# Designing a minibinder for an actinomycete protein-tyrosine-phosphatase

Target, a protein-tyrosine-phosphatase from Actinomycetes: MNRFRVLTVCTANVCRSPAAAAVLAAAVDEAGLSDSVEVGSAGTTWEAEGMPMDDRTAAALQRAGHRADLHAARTVHVNELAQWDLVLAMTLNHRETLQRQVEAAPELCAGTEVRMWGAFDPAMPEGATGSDLDVPDPWYEDDPAFDEMVARLERAVPSLLDAIRSRLD

Starting binder: SEELIRRVREMLVKVRAGASVEEVIEFVKEVKKEVEDEKIKKLIEKFLKMLKEEGEKNPRLSFYILLAILELLQ

Predicted structure:
Amino acid sequence: MNRFRVLTVCTANVCRSPAAAAVLAAAVDEAGLSDSVEVGSAGTTWEAEGMPMDDRTAAALQRAGHRADLHAARTVHVNELAQWDLVLAMTLNHRETLQRQVEAAPELCAGTEVRMWGAFDPAMPEGATGSDLDVPDPWYEDDPAFDEMVARLERAVPSLLDAIRSRLD
Amino acid sequence: SEELIRRVREMLVKVRAGASVEEVIEFVKEVKKEVEDEKIKKLIEKFLKMLKEEGEKNPRLSFYILLAILELLQ
Repeated sequence: MNRFRVLTVCTANVCRSPAAAAVLAAAVDEAGLSDSVEVGSAGTTWEAEGMPMDDRTAAALQRAGHRADLHAARTVHVNELAQWDLVLAMTLNHRETLQRQVEAAPELCAGTEVRMWGAFDPAMPEGATGSDLDVPDPWYEDDPAFDEMVARLERAVPSLLDAIRSRLD
Repeated sequence: SEELIRRVREMLVKVRAGASVEEVIEFVKEVKKEVEDEKIKKLIEKFLKMLKEEGEKNPRLSFYILLAILELLQ
């Protein structure tokens, strides 16, 4: 019926956001919430549409015990944002872009909350704000950066589940 | 710059349409010349090495490198 819908967003939807969605979806399922919560991912750029998940990202997810399902990169549009309850941006730039879209259609998107994924990470220093909360793009780093990205994404999951549960009630 | 970002987006489209690794290498060299940030220049040098060594046998590499550049320029 009306599930609580969570969308993760990065630039190209081939690395950070599909990994975040995979990690969160696994936790939603383990918590027995799959009938109440839907998790998806998207990107802010149209040039990547149809591209599969990055191979190193998929490998890192699998090493951490998560599913790396078939994926086709997609672009989020403003009328689509209205269909999501919680939109989780990987960086400040993503959050600002998405927030401007929500504010441009305030009645349509009245039920859409945009947050940074990093705002739910308990390892962030007290007072961390803005780009301090970014999930770094591992693409131009060495291979261990992909495992570090997955581990970083996992840190936010307990807090995200708590936030999601509070909204189901 | 906005003009440089536009050119990267155009090259992304060309790569989806089958642009050669050699064309991408030449474009990325141009991007390196126009970038002033030394940290970004060093990353682009790394990208050029990756393209020269792996670009022909990894057909998605050109596209992913251009996406990384797009992110760096924004």

All structures and outcomes here come from computation, and none was measured by experiment.

## Along the target's loops

Is the binder with R16K+R60T predicted to bind more poorly than the reference, here the starting design? Yes, more poorly. In the reference, binder R16 on helix 1 hydrogen-bonds to the backbone of target E47 and E49, and both it and R60 on helix 4 rest against target M51. The candidate cannot be placed reliably. Lysine offers fewer hydrogen-bond donors and threonine less reach, so either could be responsible.

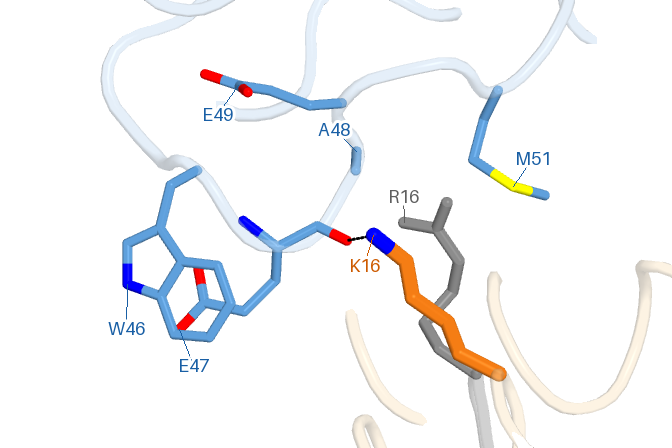
R16K near target E47, E49 and M51, with the old side chain gray, the new one orange and target residues blue. In every panel, a dashed line is a polar contact in that particular model; only those that persist from model to model count as bonds in the text.

Does F47Y+R60F weaken or strengthen the predicted grip? It weakens it. Binder F47 on helix 3 lies against target Y140, and binder R60 against target M51 and P52. The added hydroxyl or the rigid ring may fit badly, but the candidate's position is too uncertain to tell.

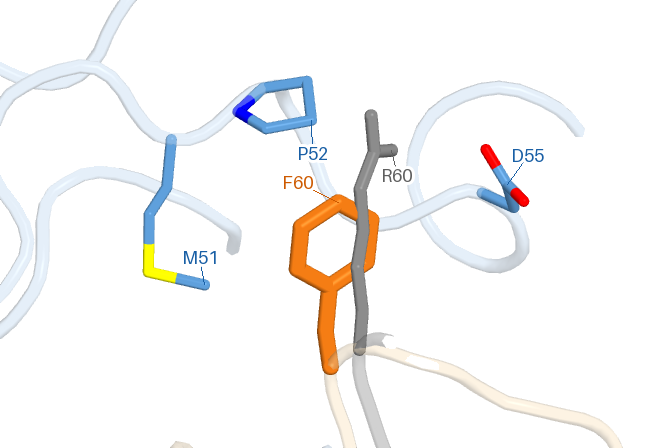
R60F near target M51, P52 and D55.

Does Y64D+L72W leave the target bound more firmly in the model? No, less firmly. On helix 4, binder Y64 touches target V14, D54 and W139, while L72 touches target Y140. No dependable arrangement emerges. Aspartate plausibly suffers beside greasy side chains and the acidic D54, though the bulky tryptophan could also interfere.

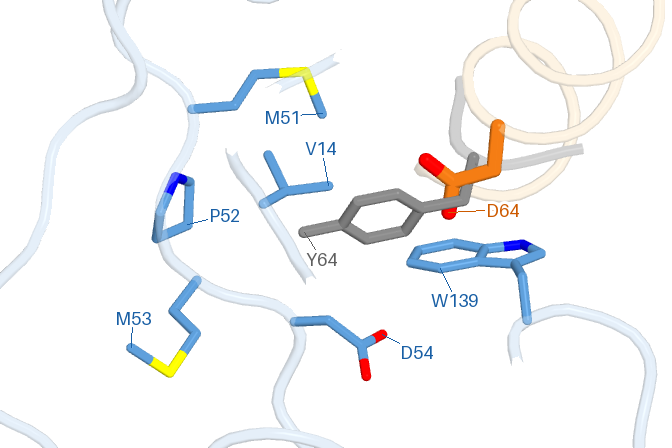
Y64D near target V14, D54 and W139.

True or false: R16F+F47V+F63Y would boost predicted affinity. False; it goes down. Phenylalanine cannot make binder R16's side-chain hydrogen bonds, valine offers target Y140 less surface, and tyrosine adds a hydroxyl where binder F63 on helix 4 meets target E47, A48 and M51. With the docking uncertain, no single mutation can be blamed.

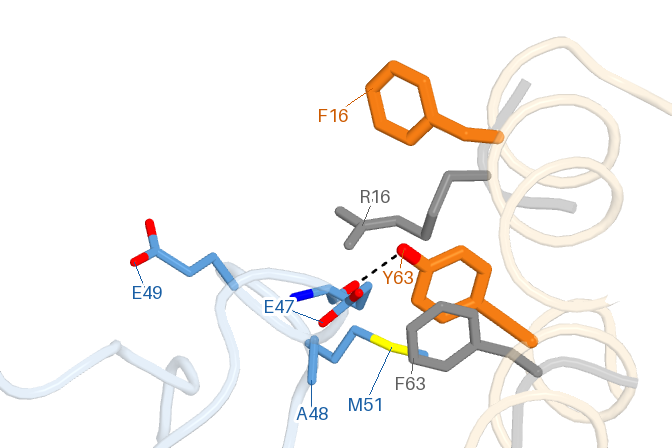
F63Y and R16F near target E47, A48, E49 and M51.

## Helix 1 and its partners across the interface

Is R9M+L43I expected to bind less or more avidly than the reference? Less avidly. Binder R9 on helix 1 hydrogen-bonds to target T45 and forms a salt bridge with target E47, and methionine can replace neither interaction. Isoleucine also reshapes helix 3 where binder L43 meets target Y140. The resulting complex is poorly defined.

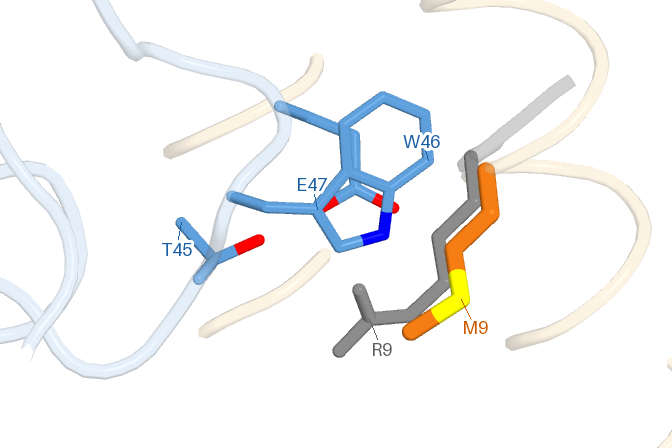
R9M near target T45, W46 and E47.

Is R9H+N58D a poorer binder in the prediction? No, a better one, and it becomes the reference. Binder H9 gives up the T45 bond and the salt bridge, but hydrogen-bonds to target E47 and still lies against it. Target M51 now touches binder Y64 instead of binder R16. A compact polar ring may suit this spot, although the binder's loop residue 58, with no lasting target contact before or after, could contribute indirectly.

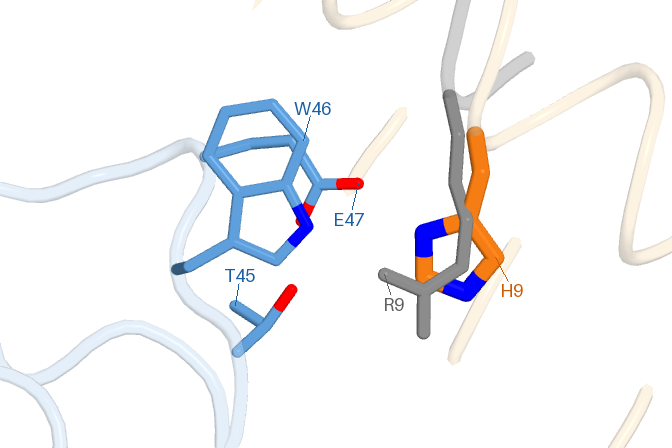
R9H near target T45, W46 and E47.

What does L12I+L67N do to the computed grip? It weakens it. On helix 1, binder I12 only grazes target E47, which leucine rested against. On helix 4, position 67 trades target A12 for T11. The binder shifts, and although its R16 gains a salt bridge with target E47, its H9 loses that residue and its V13 loses target W46. A polar asparagine replacing a greasy leucine may be what unsettles the fit.

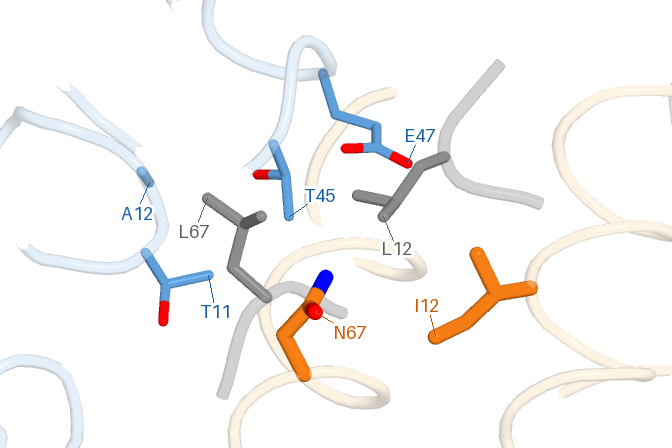
L67N and L12I near target T11, A12, T45 and E47.

Would H9N+E71W be predicted to hold the target more firmly? No, far less firmly, and no trustworthy placement is found. Binder E71 on helix 4 hydrogen-bonds to target T11 and pairs with target R16, despite the acidic target D137 nearby. Tryptophan removes the charge and adds bulk, a likely cause, but asparagine may also disturb binder H9's hold on target E47.

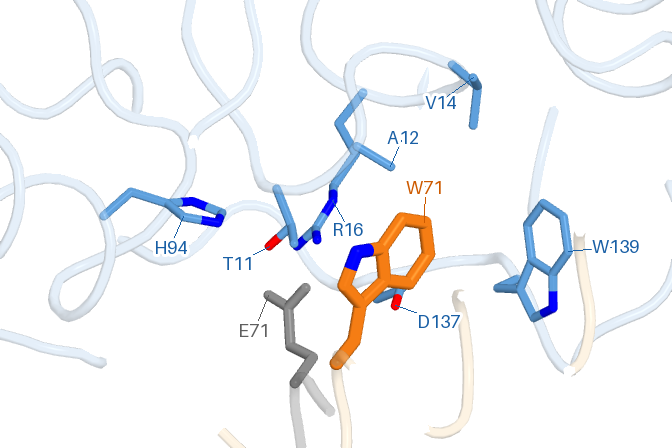
E71W near target T11, R16 and D137.

True or false: L12A+R16H would raise modelled affinity. False; it falls. Alanine removes most of the side chain that binder L12 lays against target E47, and histidine probably cannot reach the target backbone at E47 and E49 as binder R16 does. The model settles on no clear binding mode.

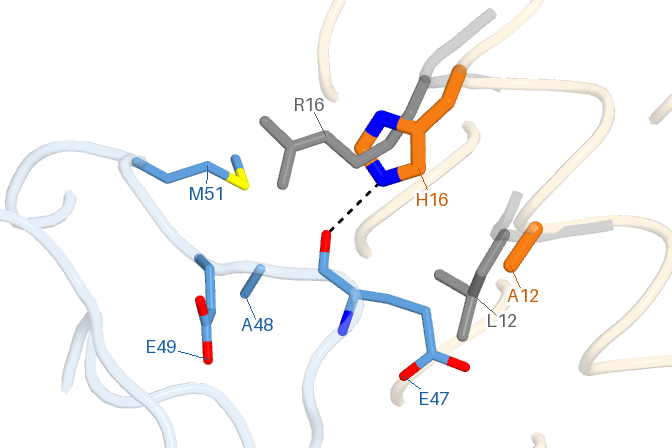
R16H and L12A near target E47, A48, E49 and M51.

Should L12P+L43S+I65V bind less or more avidly, according to the computation? Far less avidly. In the reference, these binder positions touch target E47, Y140 and W139, respectively. Proline tends to break a helix, while serine and valine offer less nonpolar surface. Both fold and interface may suffer, and the candidate has no credible docked position.

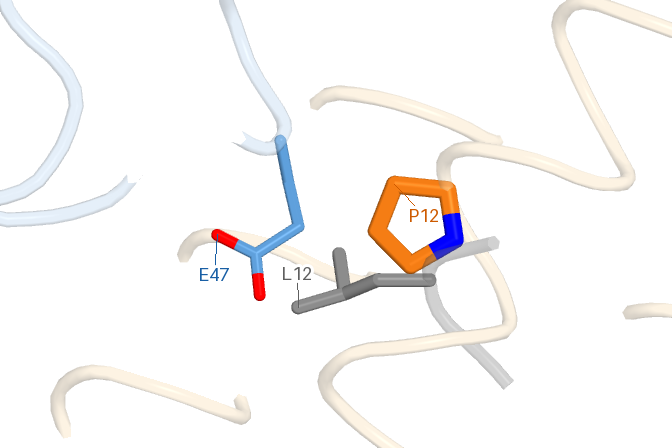
L12P near target E47.

## Around target W139 and Y140

Is Y64H+L72H predicted to be a poorer binder than the reference? No, it is better, and both mutations are kept. Binder position 64 leaves target V14 and M51, stays against W139, and now touches Y140 and hydrogen-bonds to it through its own backbone. Binder H72 brushes target N93, where leucine had no stable partner.

Elsewhere, binder M50 moves from target W139 to Y140, and binder E71's backbone bonds to target N93. Binder R16 and K46 lose their bonds to the backbone of target E49 and Y140, respectively. The smaller ring may let helix 4 settle against Y140, though neither histidine is tested alone.

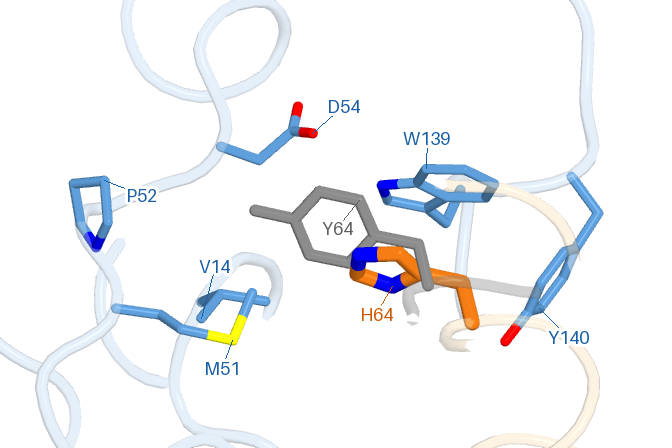
Y64H near target V14, M51, W139 and Y140.

Does L12I+M50K+A68G loosen or tighten the modelled grip? It tightens it, giving a new reference. Binder K50 on helix 3 keeps methionine's contact with target Y140 and adds a hydrogen bond to its backbone. On helix 4, binder G68 replaces alanine's packing with a backbone hydrogen bond to Y140, perhaps because losing the methyl allows a closer approach. Binder I12 stays against target E47, which hints that L67N was the liability in their earlier pairing. Credit here belongs to the set.

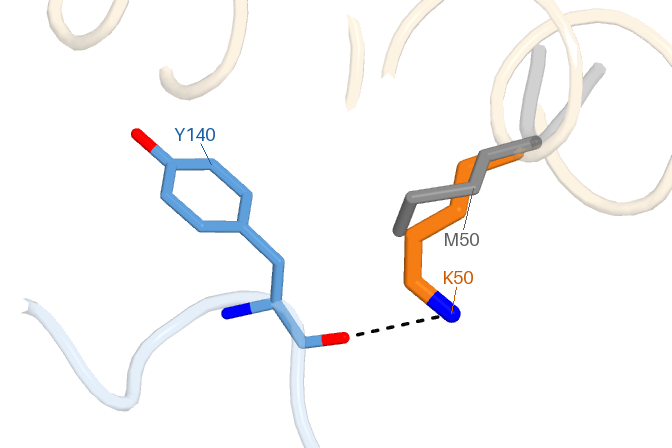
M50K near target Y140.

Does H9R+H64F leave the target more firmly bound in the prediction? No, less firmly. Binder R9 still touches target W46 and swaps histidine's hydrogen bond to target E47 for a salt bridge. Binder F64 retains the W139 and Y140 interactions and adds target V14 and M51, while binder R60 gains a salt bridge with target D54. The contacts look richer, so they do not explain the decline.

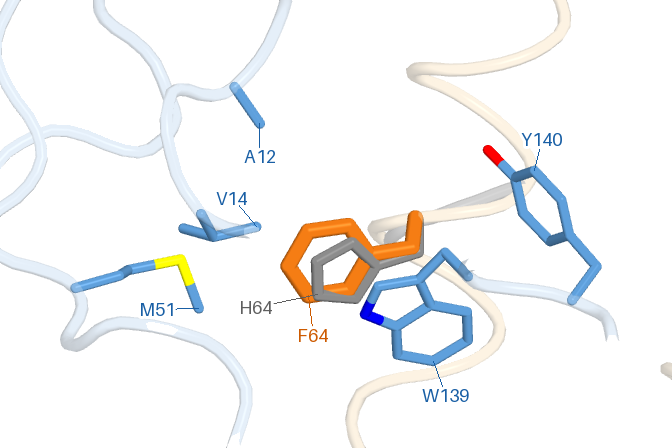
H64F near target V14, M51, W139 and Y140.

## Binder position 60 and the periphery

True or false: F47L+R60K would lift computed affinity. False; it stays about level, and the reference stands. Binder L47 still meets target Y140. Binder R60 sits against target W139 near the like-charged target R56, whereas K60 keeps W139 and pairs with target D55. Binder V13, R16 and L43 gain packing, but H9 loses target W46, and K50 and H64 lose their hydrogen bonds to Y140. The gains and losses may cancel.

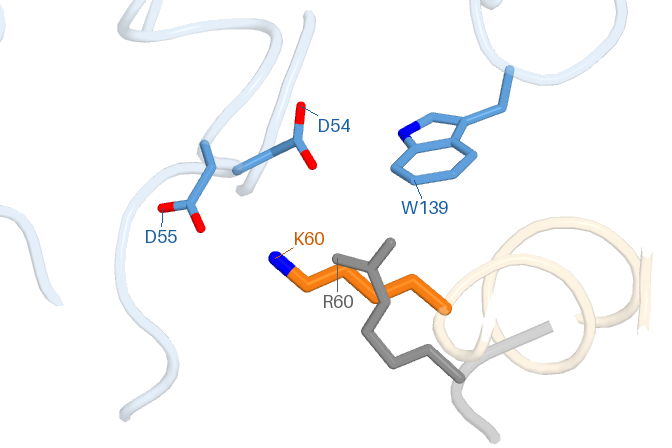
R60K near target D54, D55 and W139.

Is I44V+R60K predicted to bind less or more avidly? Less avidly. Binder K60 touches target W139, this time without the salt bridge. Position 44 on helix 3 has no regular target contact as either residue. Since R60K is tolerated alongside F47L, valine may weaken the binder's internal packing, but the contacts leave the cause open.

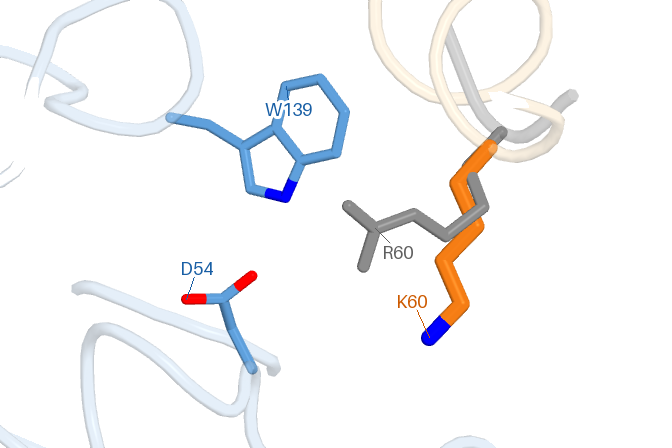
R60K near target D54 and W139.

Does the model make H9R+R60F+H64F a poorer binder? Yes, a far poorer one. Binder F64 again reaches target V14 and M51, but F60 leaves target W139 for M51, and R9 has no lasting contact. Binder K50 loses its bond to the Y140 backbone, and binder E71 its packing against target T11 and H94. Only R60F separates this candidate from H9R+H64F, suggesting that a ring at 60 deepens the loss in this setting.

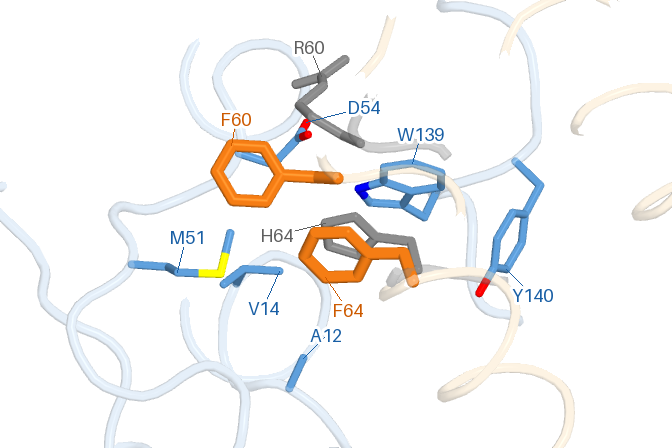
H64F and R60F near target V14, M51, W139 and Y140.

Does K33E+F47L+R60K weaken or strengthen the expected grip? Neither; it is essentially unchanged. Binder L47 and K60 behave as they do without K33E, which lies on helix 2 and makes no sustained target contact. Gains include a salt bridge from binder D58 to target R56, and losses include binder H64's bond to target Y140. The charge reversal appears to matter little.

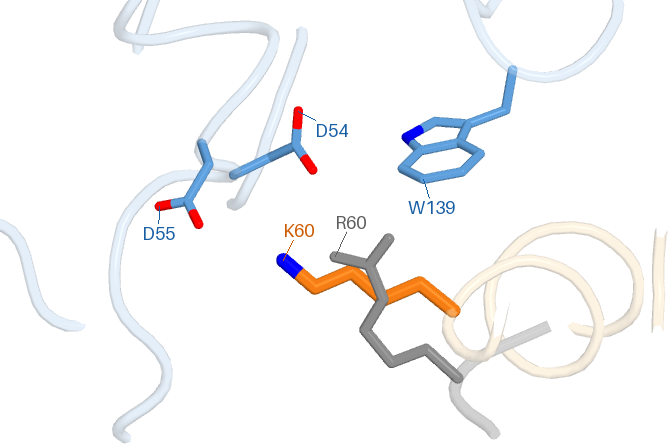
R60K near target D54, D55 and W139.

Is the target predicted to be held more firmly with K29E+K32L? No, about as firmly, so the reference stays. Both positions are on binder helix 2 and have no persistent target contact before or after, which probably explains the indifference.

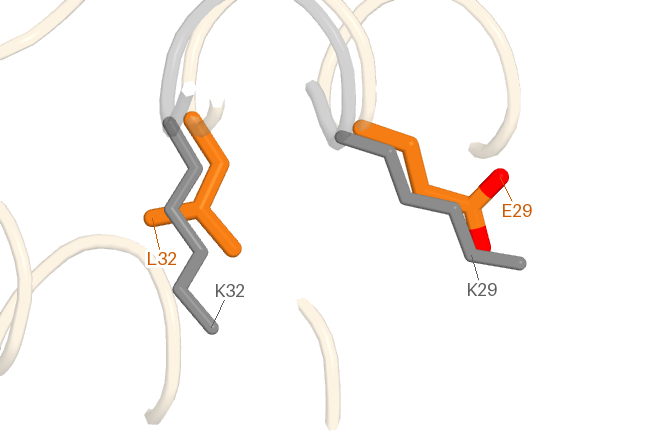
K29E and K32L, with no target residue close enough to be drawn.

## The interface as a whole

The best design carries R9H+L12I+M50K+N58D+Y64H+A68G+L72H. It is predicted to bind far better than the start, with a confidently modelled interface.

Its sequence: SEELIRRVHEMIVKVRAGASVEEVIEFVKEVKKEVEDEKIKKLIEKFLKKLKEEGEKDPRLSFHILLGILEHLQ

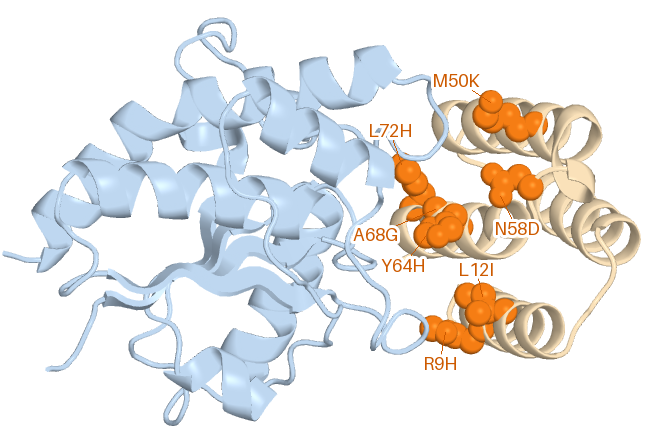
The final complex, with the target pale blue, the binder pale orange and side chains that differ from the start as orange spheres.

The predictions favor a binder that holds two target loops, though the mutations came in groups and individual preferences remain inferences. At the loop from target T45 to M51, they favor binder histidine at 9, leucine or isoleucine at 12, arginine at 16 to reach the backbone, phenylalanine at 63 and leucine at 67.

At target W139 and Y140, they favor binder phenylalanine or leucine at 47, lysine at 50, a long basic side chain at 60, aliphatic residues at 61 and 65, histidine at 64 and glycine at 68. Nearby, binder K46 pairs with target E141, and a glutamate at binder 71 engages target T11, R16, N93 and H94.

The predictions disfavor candidates with proline in helix 1, replacements for binder R16, phenylalanine at 60, aspartate at 64, asparagine at 67 or tryptophan at 71. The tested changes on helix 2 offer little, and extra contacts alone do not ensure stronger predicted binding.